# A nanobody against a CRM domain protein

Target, a CRM domain-containing protein from an endosymbiont of Galathealinum brachiosum: MPLSKPQMKHLVSLTHNLKAVIMIGQNGLTENILKELEIALDFHELVKIKIASGDKGTLNQIIEQLIHKTSAEKVKAIGKTLTLFRRNTQKPKIDLPKR

Starting nanobody: QVQLVETGGGLVQAGGSLRLSCVASGGTFIIYNMGWFRQAPGKERDFVAGIDLPKGSTYYQDSVKGRFTISRDNAKNTVYLQMNSLKPEDTAVYYCKALLADRSNPGASAAVWGRGTLVTVSS

Numbering runs sequentially along each chain, without an antibody scheme. The site centers on a target helix carrying N32, K35, E36, I39, A40, F43 and H44, with loop residue V21 nearby. The nanobody meets it with all three CDR loops and part of its framework.

All structures here are models, and every verdict on binding is a prediction drawn from them, with nothing measured. Each mutant is compared with the baseline, the best design so far.

## CDR3 beside target H44

Problem: What does S109F, in the binder's CDR3, do to the starting design?

Solution: It is strongly disfavored by the calculation. The small serine rests against target V21 and H44, whereas the phenylalanine mutant has no reliable docking. A rigid ring may be hard to fit there.

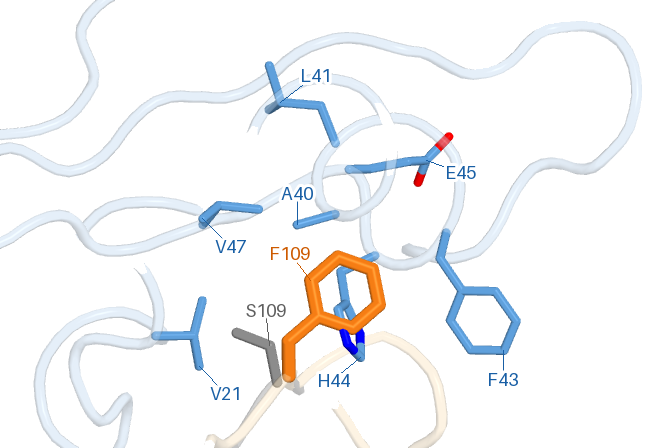
S109F overlaid on the baseline pose near target V21, F43 and H44, with the old side chain gray, the new one orange and target residues blue. These views use one predicted model apiece and draw its polar contacts as dashes; some don't hold up in repeat predictions, and the text doesn't count them.

Problem: How does a flexible, charged replacement, S109R, compare?

Solution: The calculation disfavors it heavily too. The model cannot place this mutant with confidence, so nothing shows what becomes of the contacts with target V21 and H44. Arginine apparently does not suit the loop in this background.

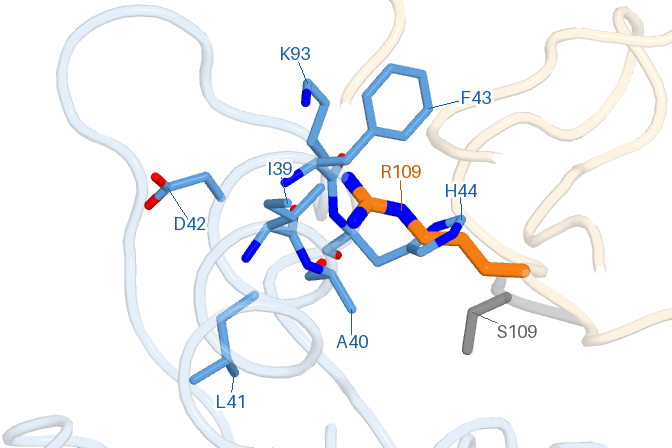
S109R overlaid on the baseline pose near target F43, H44 and K93.

Problem: What happens with the CDR3 pair A101Q/S109R?

Solution: The pair is strongly disfavored. Binder A101 originally touches target F43, but the mutant's placement is uncertain. Since S109R alone already has this effect, we learn little about glutamine.

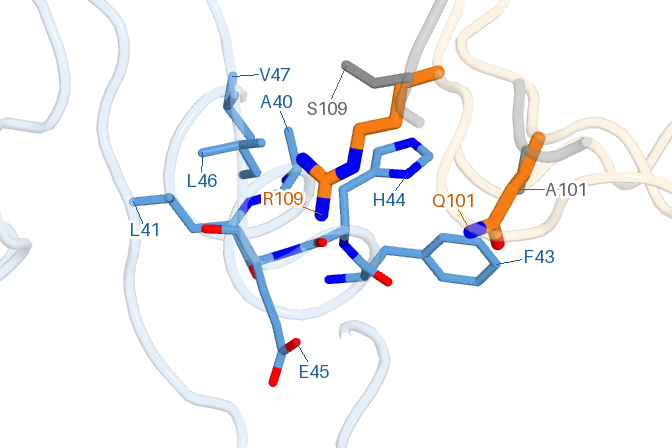
A101Q/S109R overlaid on the baseline pose near target F43, H44 and L46.

Problem: How does G107D, in the same loop, fare?

Solution: It falls far below the baseline in the calculation. The glycine only grazes target H44, L46, K93 and I94, and aspartate yields no dependable complex. A charge may be costly beside those partly nonpolar neighbors.

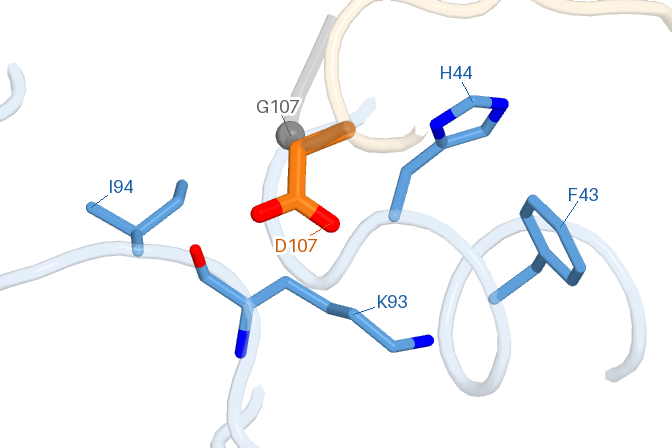
G107D overlaid on the baseline pose near target H44, K93 and I94.

## Around target F43 and the helix face

Problem: What follows from A101H in CDR3?

Solution: The calculation disfavors it. Histidine keeps alanine's contact with target F43 and adds H44. However, the backbone hydrogen bonds from binder L100 and P106 to target H44 disappear, as does one from binder Y60 to target N32. The extra packing seems not to repay those losses.

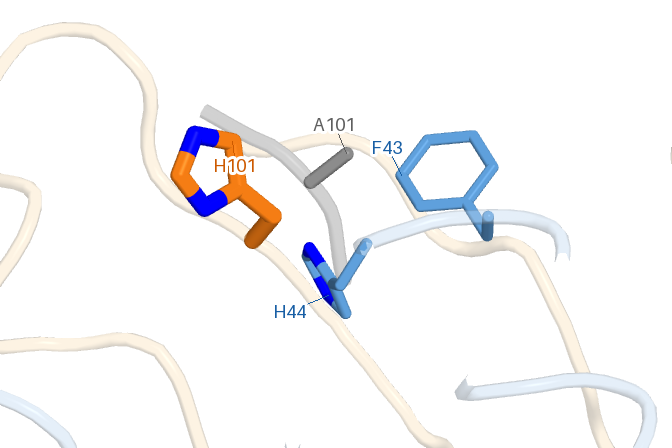
A101H beside target F43 and H44.

Problem: What is the effect of removing a hydroxyl from CDR1 with Y32F?

Solution: This mutant is strongly disfavored. The tyrosine lies against target I39, A40, F43 and H44 and hydrogen-bonds to H44. Phenylalanine keeps the ring yet gives no trustworthy pose, suggesting that the hydroxyl helps anchor the binder.

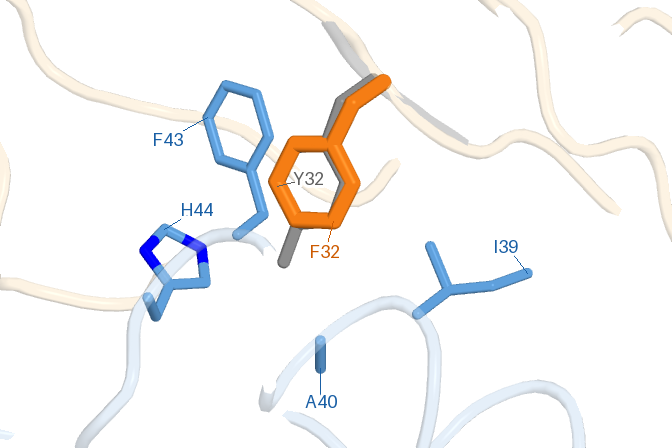
Y32F beside target I39, A40, F43 and H44.

Problem: How is a branched hydrocarbon, A101I, received in CDR3?

Solution: The calculation puts it far behind. Isoleucine might seem a natural successor to alanine against target F43, but no convincing complex emerges. Branching close to the backbone may crowd the loop.

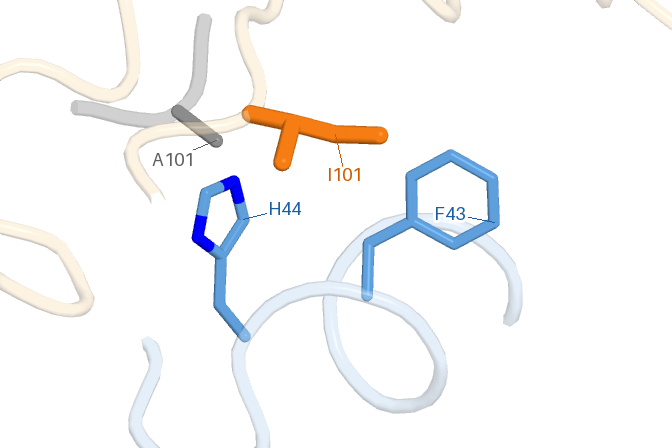
A101I beside target F43 and H44.

Problem: What comes of L100I/S109R, both in CDR3?

Solution: The combination is heavily disfavored. In the baseline, binder L100 bonds to target H44 through its backbone and S109 touches V21 and H44. The mutant has no settled position, and S109R could account for that alone, leaving isoleucine's effect unknown.

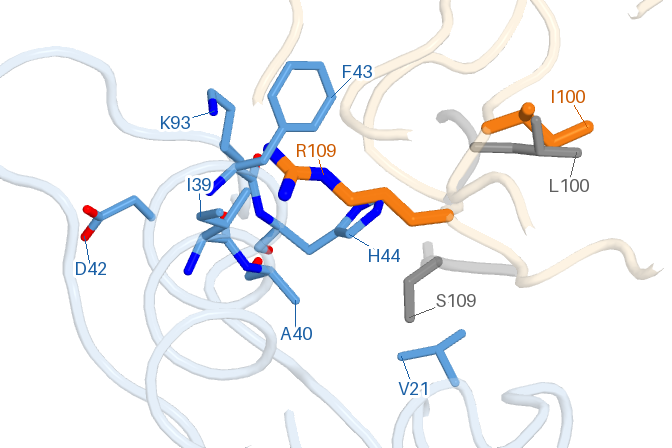
L100I/S109R overlaid on the baseline pose near target V21, F43 and H44.

Problem: And the single CDR3 replacement L100F?

Solution: The calculation is essentially indifferent, so the baseline stays. The backbone bond to target H44 gives way to a glancing contact. This side chain probably contributes little to the interface.

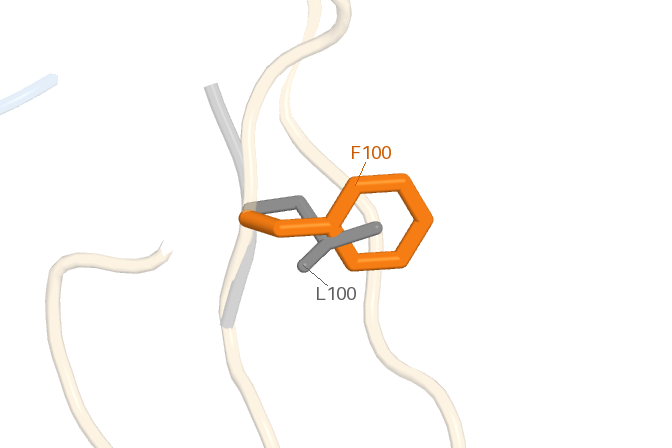
L100F, with no target residue close enough to be drawn.

Problem: What does N33R/L99H, spanning CDR1 and CDR3, do?

Solution: It is strongly disfavored. Binder N33 normally packs against target I39, and L99 against E36. The mutant cannot be docked confidently. Either replacement could disturb the fit along the helix, and we cannot separate them.

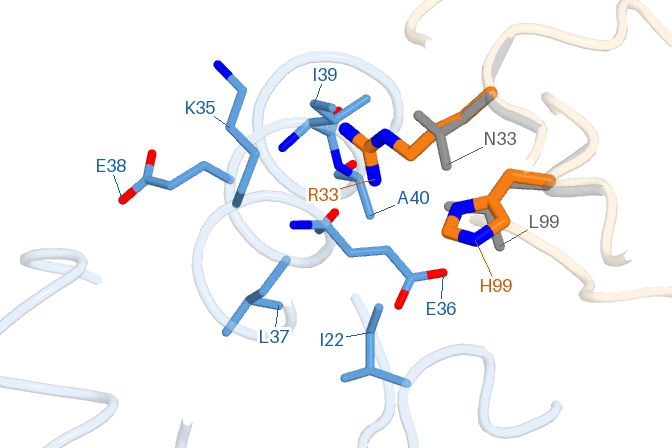
N33R/L99H overlaid on the baseline pose near target K35, E36 and I39.

## The rim at target L14, L18 and L46

Problem: How does P54K/G107L, in CDR2 and CDR3, fare?

Solution: It is favored by the calculation and becomes the baseline. Where glycine made only faint contact, binder L107 packs against target L14 and I94, a nonpolar match that aspartate could not offer. Binder P54 had no stable partner, and K54 lies near the like charge of target K91. Binder L100 also loses its backbone bond to target H44. The leucine packing is a plausible source of the gain, but neither replacement is tested alone.

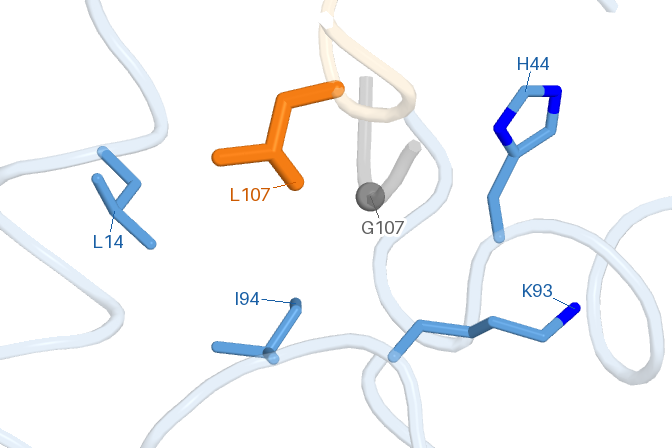
G107L beside target L14, H44, K93 and I94.

Problem: What does S109R do on this baseline?

Solution: Here the calculation favors it, and it is carried forward. Serine now touches only target H44, while arginine extends along L18, K19, V21 and H44 and hydrogen-bonds to the backbone of L46. Its long chain supplies packing and its tip a hydrogen bond donor. Binder L107 trades target I94 for L18, and binder E44 loses a bond to the target N27 backbone.

The same replacement was strongly disfavored in the starting design. P54K/G107L may have shifted the loop or its docking enough to admit arginine.

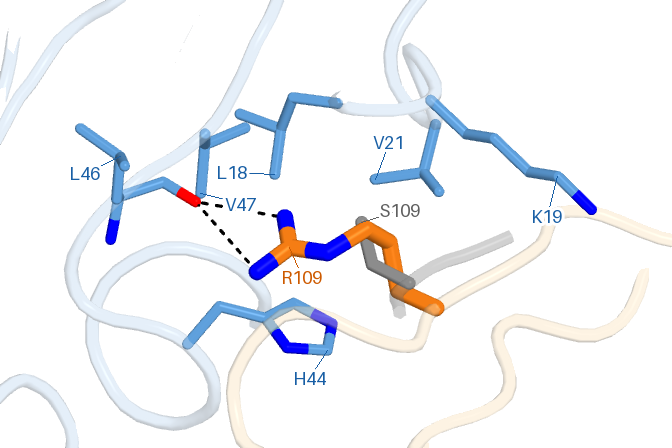
S109R beside target L18, K19, V21, H44 and L46.

## CDR3 between target H44 and V21

Problem: What does A101Q do when added to P54K/G107L/S109R?

Solution: It is favored, and joins the baseline. Alanine touches only target F43, whereas glutamine packs on F43 and H44 and hydrogen-bonds to H44. That seems to outweigh losing the binder K97 bond to the target V21 backbone, along with the contacts of binder L107 with target L18 and binder R109 with target K19. A flexible amide may fit better than histidine or isoleucine, though those were tried in a different background.

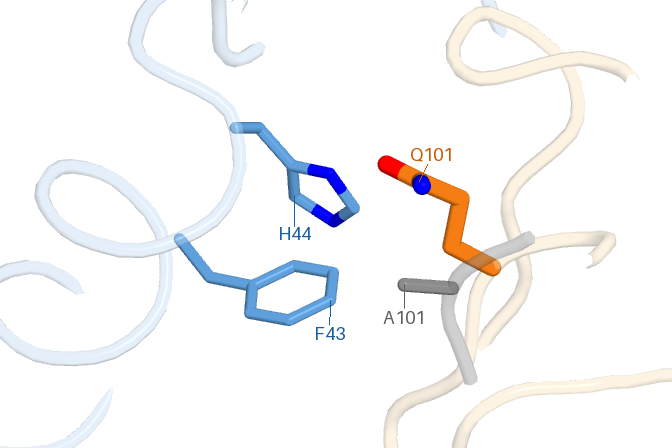
A101Q beside target F43 and H44.

Problem: What happens when L99G removes a CDR3 side chain?

Solution: The calculation strongly disfavors it. The leucine spans target V21 and E36, and without it the model finds no reliable arrangement. Glycine probably leaves a gap and loosens the loop.

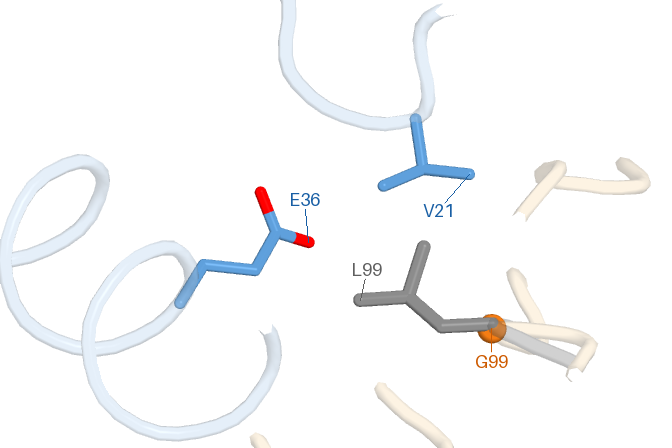
L99G overlaid on the baseline pose near target V21 and E36.

Problem: How does the shorter R109T compare in CDR3?

Solution: It is heavily disfavored. Threonine touches only target H44, giving up L18, V21 and the bond to the L46 backbone. Binder Y32 and Q101 also lose their hydrogen bonds to target H44, and Y32 its packing there. Bonds return from binder E44, K97 and P106 to target N27, V21 and H44 respectively, but apparently cannot compensate. Arginine's reach seems to support the surrounding contacts as well.

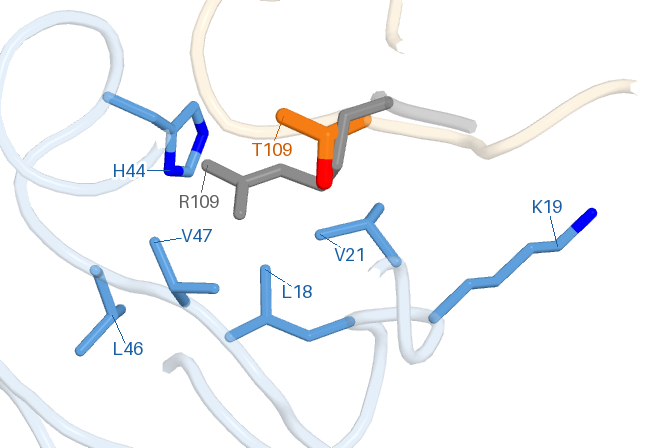
R109T beside target L18, V21, H44 and L46.

Problem: What about trimming CDR3 with L100A?

Solution: The calculation sees little difference, and leucine stays. Both residues merely brush target H44, although binder I30 loses its contact with target F43. As with phenylalanine, side-chain size seems to matter little here.

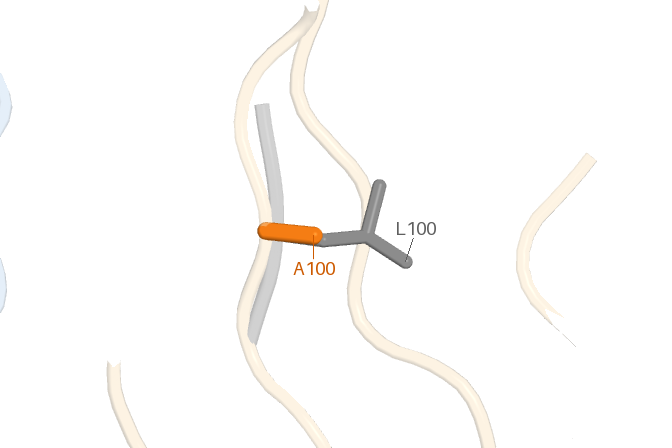
L100A, with no target residue close enough to be drawn.

## What this target wants

The best design carries P54K/A101Q/G107L/S109R and is strongly favored over the start, with a confidently predicted interface.

Final nanobody: QVQLVETGGGLVQAGGSLRLSCVASGGTFIIYNMGWFRQAPGKERDFVAGIDLKKGSTYYQDSVKGRFTISRDNAKNTVYLQMNSLKPEDTAVYYCKALLQDRSNPLARAAVWGRGTLVTVSS

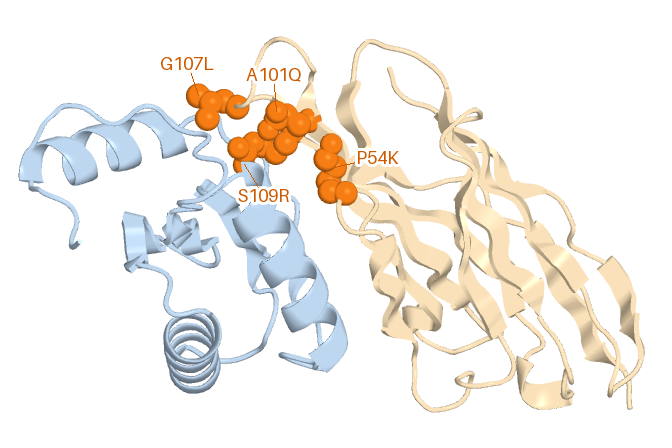
The whole final complex, with the target pale blue, the binder pale orange and the side chains that differ from the start as orange spheres.

The predictions favor surrounding target F43 and H44 with side chains that both pack and hydrogen-bond: tyrosine at binder position 32 and glutamine at 101. They favor leucine at 99 across target V21 and E36. At the rim, they favor leucine at 107 against target L14, introduced together with K54, which ends up against target F43. With that pair present, they favor arginine at 109, reaching target L18, V21 and the L46 backbone.

The modeled interface also includes salt bridges from binder K97 to target E36 and binder K55 to target D42, while binder N33, D52 and Y59 cover target I39. None of these residues is varied alone. Binder position 100 tolerates both phenylalanine and alanine.

In the backgrounds tried, the predictions argue against removing the hydroxyl at binder position 32, and against glycine at 99, histidine or isoleucine at 101, aspartate at 107, and phenylalanine or threonine at 109. Arginine at 109 shows why such advice needs its context: a side chain disfavored in one design can be favored once other positions change.